Side-chain changes in a minibinder against a DUF4440 protein

A histidine sat in a loop of our target, a DUF4440 domain-containing protein from Lactobacillaceae, at a site that also held a tryptophan and several methionines. Against that site lay two helices of a 70-residue minibinder. Every structure here was computed, and every verdict on binding was a prediction drawn from a modelled interface, not a measurement.

Here is the target: MTDKEAVLQLYRDHNKYMVAGDVKRLGALLDDDFYLKHMTGMMQDKTTWLGEIQSGQMHYFSSDEAHVDISELSDDQAVLVGQSQVDASIHGSRNTWPLELTLHDQKIDGQWRIMYITARMY

And here is the starting binder: NLPPKERKKGIKETRKAIEIVKKALNESLNKLNAFRKAGKKEEAKKVKEIIIELMAIHWGLKWILQKLLS

In silico complex, binder last:
């Protein structure tokens, strides 16, 4: 599997596990110091975000990939921009959100991990 | 640290405000989708700013409600 293929798969697995509510497999993709920067500027660390998925405060029903682009790729760092239509309940507000996620990935000990994500609407 | 009667009133008012914001979020996201389909980029940009503000208000109201219930 090429680095390009691995980085693309990381985004798709992230979306798949997020929709499945599989916090164990989702957490395995994330760095220990992972954070999510929401479009409002609010920061969520790994434990808080996974905890909200497990509790149902963040519930993802589907994610339909619209576009994906790898804007940076080196031997050990990548930046991927993924656009998806995400049907989610965010703290009790269920909508289809047109979310653009920018994934900042690093290859550590031969494995690609997501270091942090920034989110906006596209 | 509010008296019980004022705390119950605060919970009721906060829940009402949350429902108003949730409705506004839904309507604004519908407008965003319609503007994007029509190619109205300036209108889409403006409604995205409104959605971001509504999300921030929604999060703040959920925090207030959580404090009132605890």

Each round altered the best design so far, the current lead. We began with H58Q, on the binder's second helix, where the histidine had rested against target H91. Predicted binding deteriorated. The glutamine variant could not be placed reliably, so we could only suspect that ring-to-ring contact mattered. The start remained the lead.

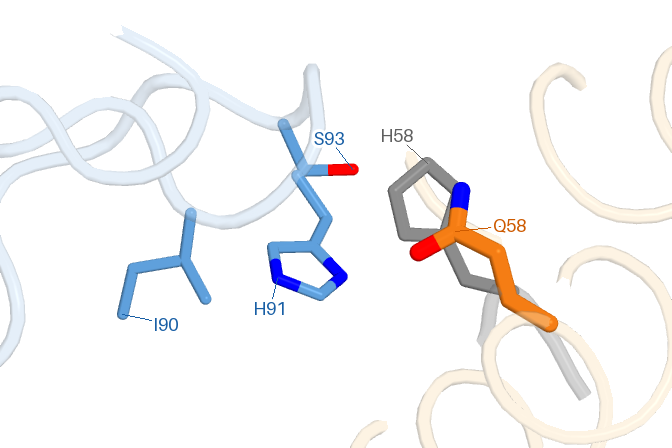
H58Q is shown near target I90, H91 and S93, with the old side chain gray, the new one orange and the target's residues blue. Each close-up shows one of several predicted models, with close polar atoms joined by dashes; a bond that most other predictions lack is treated as absent in the text.

Round two was R36E, on the first helix, where arginine had leaned on target Y122. It made predicted binding far weaker and was dropped. No trustworthy arrangement emerged, though a shorter, negative side chain may have suited the target's carboxyl end poorly.

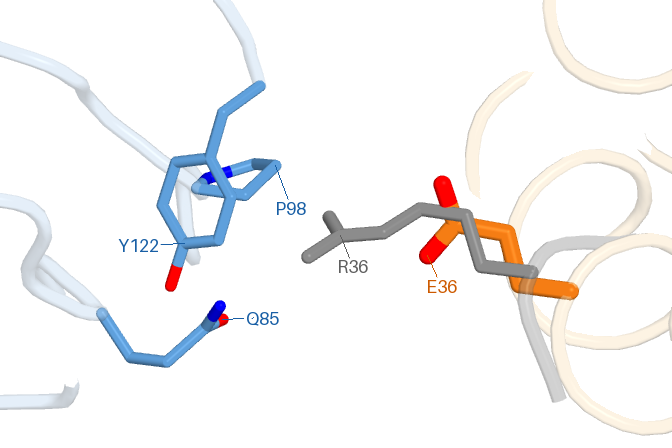
R36E is shown with target Q85, P98 and Y122.

Round three, A56P, replaced a second-helix alanine that grazed target T40. The predicted outcome was a large loss of affinity, so alanine stayed. The modelled complex was uncertain, but proline lacks the backbone hydrogen a helix needs and probably distorted this one.

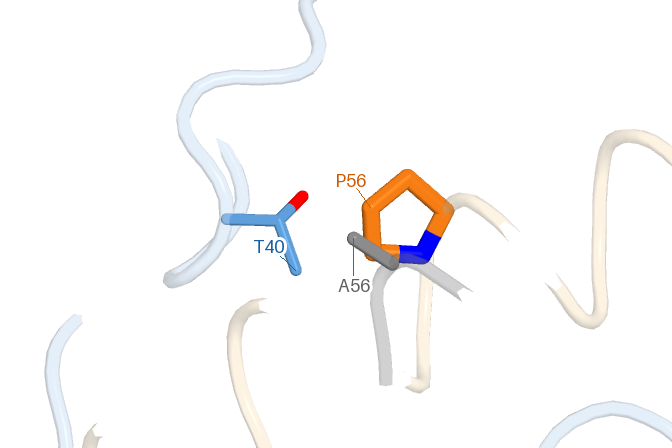
A56P appears beside target T40.

Round four brought K62W, farther along that helix, where lysine had lain against target H91. Put simply, the binder was predicted to stick much more tightly. Tryptophan kept H91 and added target Q57, while binder W59 gained target Q44 and binder I52 eased off target T40. The broad ring probably covered this loop surface better than a flexible lysine. This became the current lead.

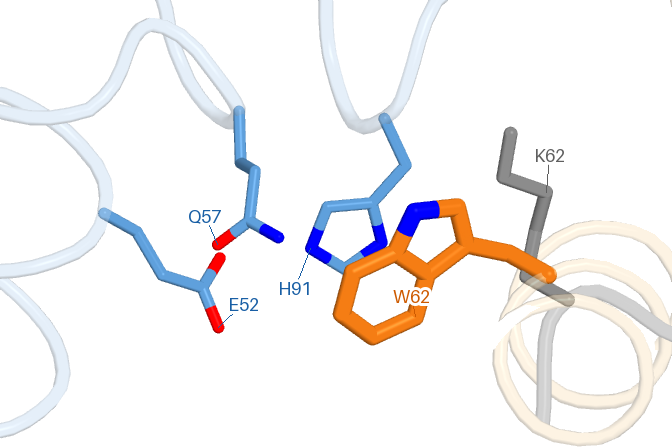
K62W is shown with target E52, Q57 and H91.

Round five was M55A, trimming a second-helix methionine that touched target M39, I90 and W97. Judged against the current lead, it conferred improved predicted binding. Alanine only brushed target M39 and T40, and binder R36 lost its packing against target Y122, but binder A56 settled onto T40. Less bulk may have let the helix sit closer. The change was carried forward.

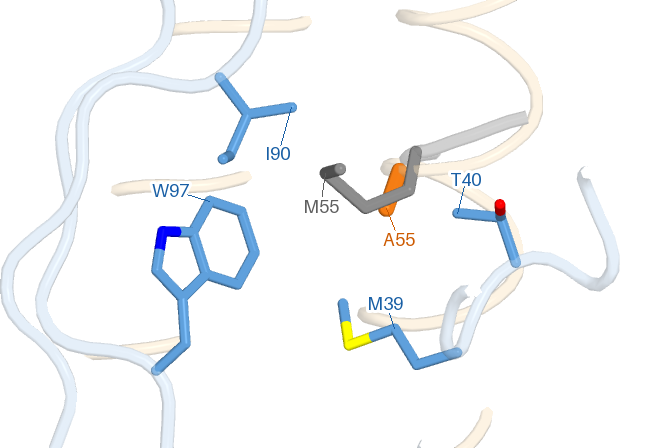
M55A appears with target M39, T40, I90 and W97.

Round six paired I52N with W62Y. The isoleucine had skimmed target M39, T40 and M121, and the tryptophan had covered target Q57 and H91. Predicted binding deteriorated sharply, and neither change was kept. Asparagine hydrogen-bonded to the M121 backbone, tyrosine to Q57 while retaining H91, and binder H58 traded packing for a hydrogen bond at target S93. Perhaps these bonds did not repay the cost of stripping water from polar groups, but neither change could be blamed alone.

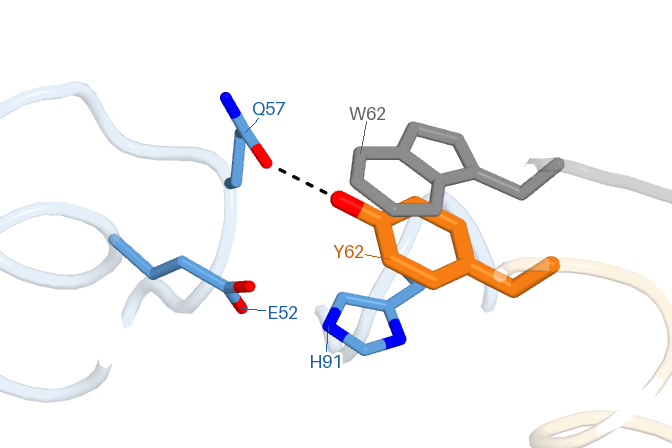
W62Y is shown with target E52, Q57 and H91.

Round seven combined I52M and A55T. Both old residues had lightly touched target M39 and T40, and the isoleucine also M121. The pair made computed binding much weaker and was discarded. Methionine's contacts stayed faint, while threonine pressed on M39 and T40; binder A56 lost T40, and binder L25 lost target W97. A branched side chain at 55 may have propped the helix away, although methionine could have contributed.

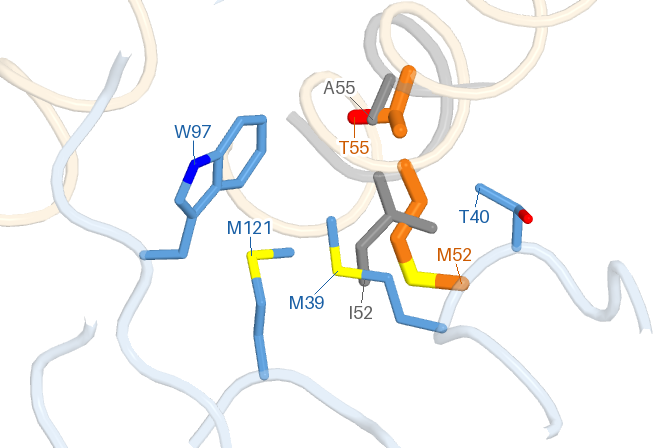
A55T and I52M appear with target M39, T40, W97 and M121.

Round eight tried L32Y and K48R. The first-helix leucine had grazed target P98 and M121; the second-helix lysine had touched M121, near the like charge of target R120. The prediction was essentially no change in affinity, so the lead stood. Tyrosine lay against P98 and M121 and hydrogen-bonded to the backbone of target Y122, while arginine preserved both the packing and the likely repulsion. The added contacts brought no evident benefit.

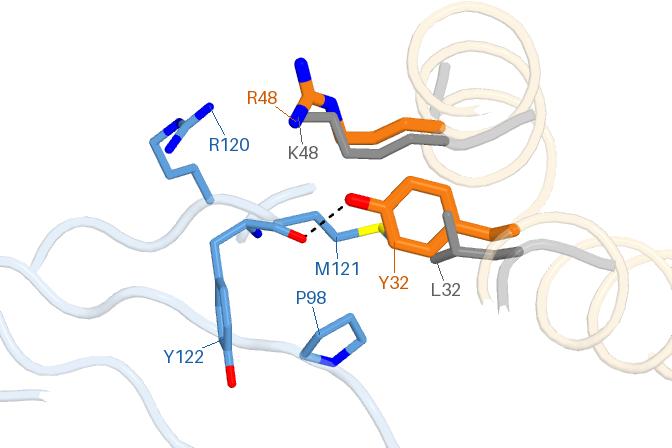
K48R and L32Y are shown with target P98, R120, M121 and Y122.

Round nine joined R36K to A55G. The arginine had hydrogen-bonded to the backbone of target Y122, and the alanine had brushed target M39 and T40. In short, this binder was expected to stick far less tightly, and it was set aside. Lysine kept the bond, but glycine skimmed only T40, and binder A56 lost its hold there. Glycine may have loosened the helix, though its effect was not isolated.

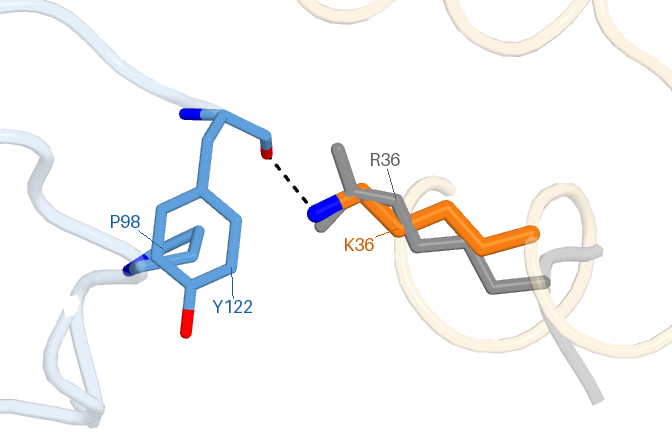
R36K appears beside target P98 and Y122.

Round ten introduced N26Y and I51Y. The first-helix asparagine had hydrogen-bonded to target N95, and the second-helix isoleucine had rested on target M121. Compared with the current lead, the pair conferred greatly diminished predicted binding and was rejected. With no dependable placement to inspect, crowding by either ring was only a guess.

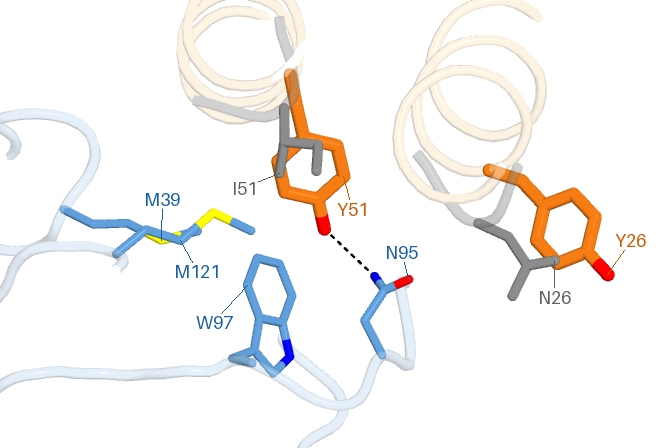
I51Y and N26Y are shown with target M39, N95, W97 and M121.

Round eleven changed first-helix neighbours, L25I and N26T. The leucine had contacted target W97, beside the asparagine's bond to target N95. Predicted binding improved. Both interactions survived, binder K22 now nestled against target G92, and binder K48 hydrogen-bonded to the backbone of target M121. Together the changes may have seated the helices better, and both entered the current lead.

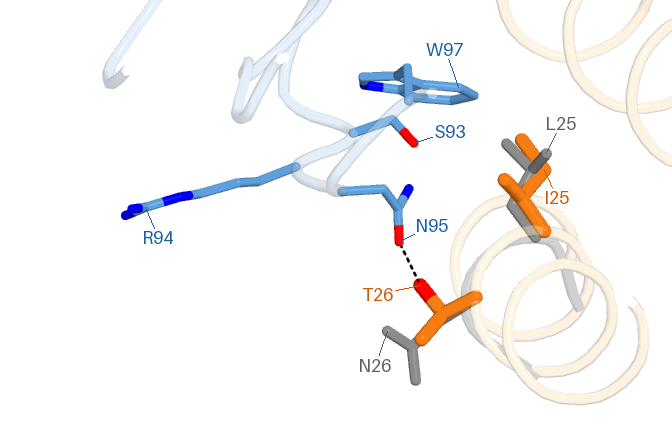
L25I and N26T appear with target S93, R94, N95 and W97.

Round twelve was W59Y, at a second-helix tryptophan spanning target H38, M42, Q44, M58 and H91. It made modelled binding weaker, so tryptophan stayed. Tyrosine reached only M42 and H91, suggesting that a single ring was too small for this patch.

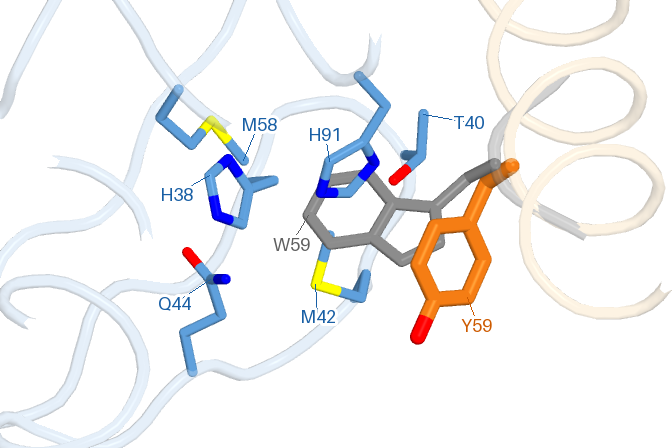
W59Y is shown with target H38, T40, M42, Q44, M58 and H91.

Round thirteen, L32F, returned to the leucine that skimmed target P98 and M121. The predicted outcome was about the same affinity, and leucine remained. Phenylalanine sat more firmly on M121, but, as with tyrosine earlier, extra contact here seemed to count for little.

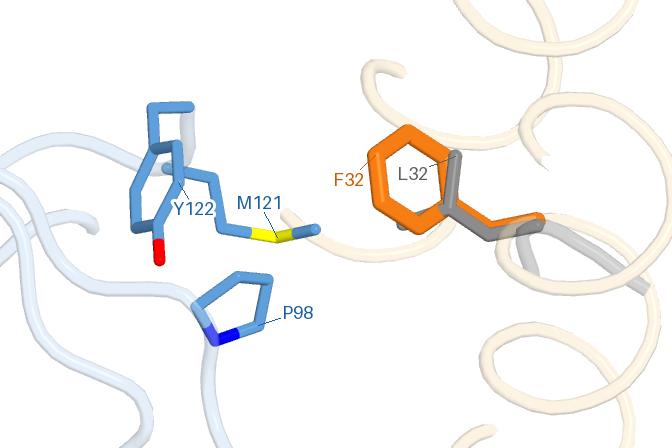
L32F appears with target P98, M121 and Y122.

Round fourteen combined I51F and H58R. The isoleucine had touched target M121, and the histidine target H91 and S93. Put simply, the binder was predicted to hold on far less tightly, and the lead stood. The structure was too uncertain to read; either larger side chain might have spoiled the fit.

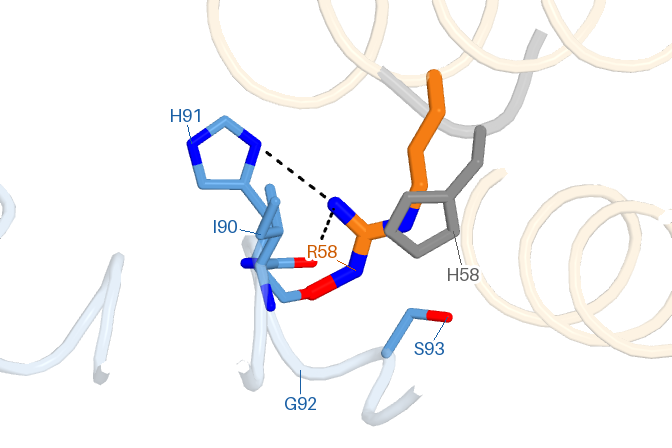
H58R is shown with target I90, H91, G92 and S93.

Round fifteen, W59L, revisited the tryptophan lying across target H38, M42, Q44, M58 and H91. Judged against the current lead, it conferred diminished predicted binding and was not kept. Leucine retained only M42, while binder K48 lost its bond to target M121 and binder A56 left target T40. As with tyrosine, lost coverage was the likely cause.

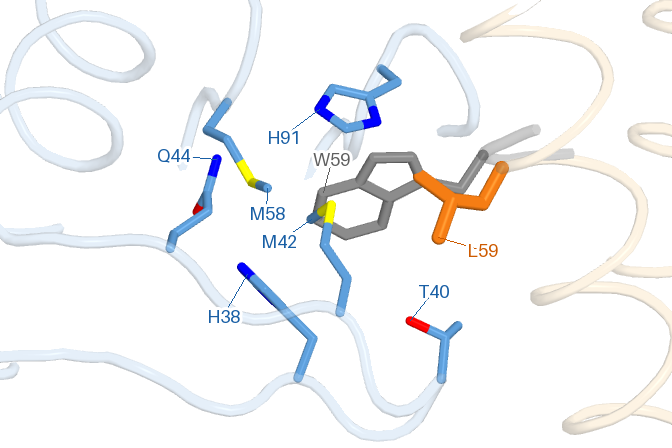
W59L appears with target H38, T40, M42, Q44, M58 and H91.

Round sixteen tested I51F alone, replacing the isoleucine against target M121. It made predicted binding far weaker and was dropped. Phenylalanine reached target M39 and W97 as well as M121, but binder L29 lost W97. The ring probably intruded on packing between the first helix and the target, a reading consistent with both earlier pairs that put an aromatic residue at 51.

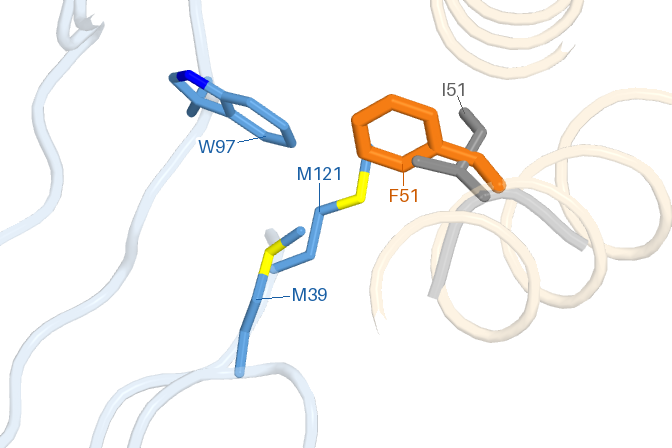
I51F is shown with target M39, W97 and M121.

The best design overall was therefore the lead from round eleven, carrying L25I, N26T, M55A and K62W. Its interface was modelled with confidence, and its predicted binding ranked far above that of the start.

Here is its sequence: NLPPKERKKGIKETRKAIEIVKKAITESLNKLNAFRKAGKKEEAKKVKEIIIELAAIHWGLWWILQKLLS

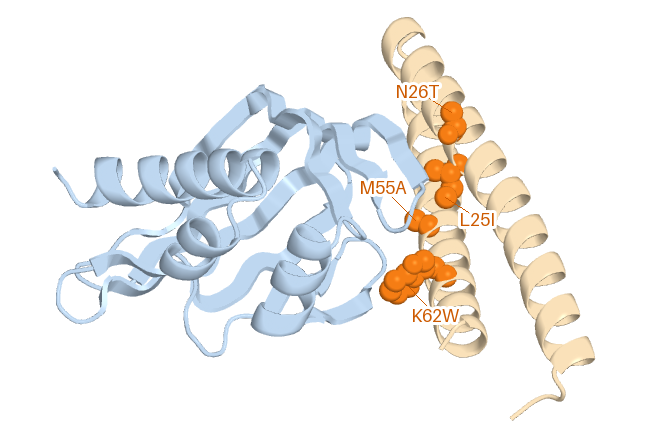
The whole final complex is shown with the target pale blue, the binder pale orange and the side chains that differ from the start as orange spheres.

So what did this target want? The predictions favored broad rings around target H91: binder W62 against it, binder W59 stretching to target H38, M42, Q44 and M58, and binder H58 bridging to target S93. Facing target T40, they favored small, helix-friendly alanines at binder positions 55 and 56. They also favored aliphatic side chains, binder I25 and L29 on target W97 and binder I51 on target M121, with a compact hydrogen-bonding residue at 26 for target N95, although I25 and T26 were only tested together. Binder K22, R36 and K48 supplied hydrogen bonds to the target's backbone, and position 32 tolerated rings without gaining from them.

The predictions disfavored an aromatic residue at binder position 51, a smaller side chain at 59, glutamine at 58, glutamate at 36 and proline at 56. Replacing binder I52, or putting glycine or threonine at 55, fared badly too, but only paired changes spoke to that. Above all, they favored matching each side chain to the room available over simply adding contacts.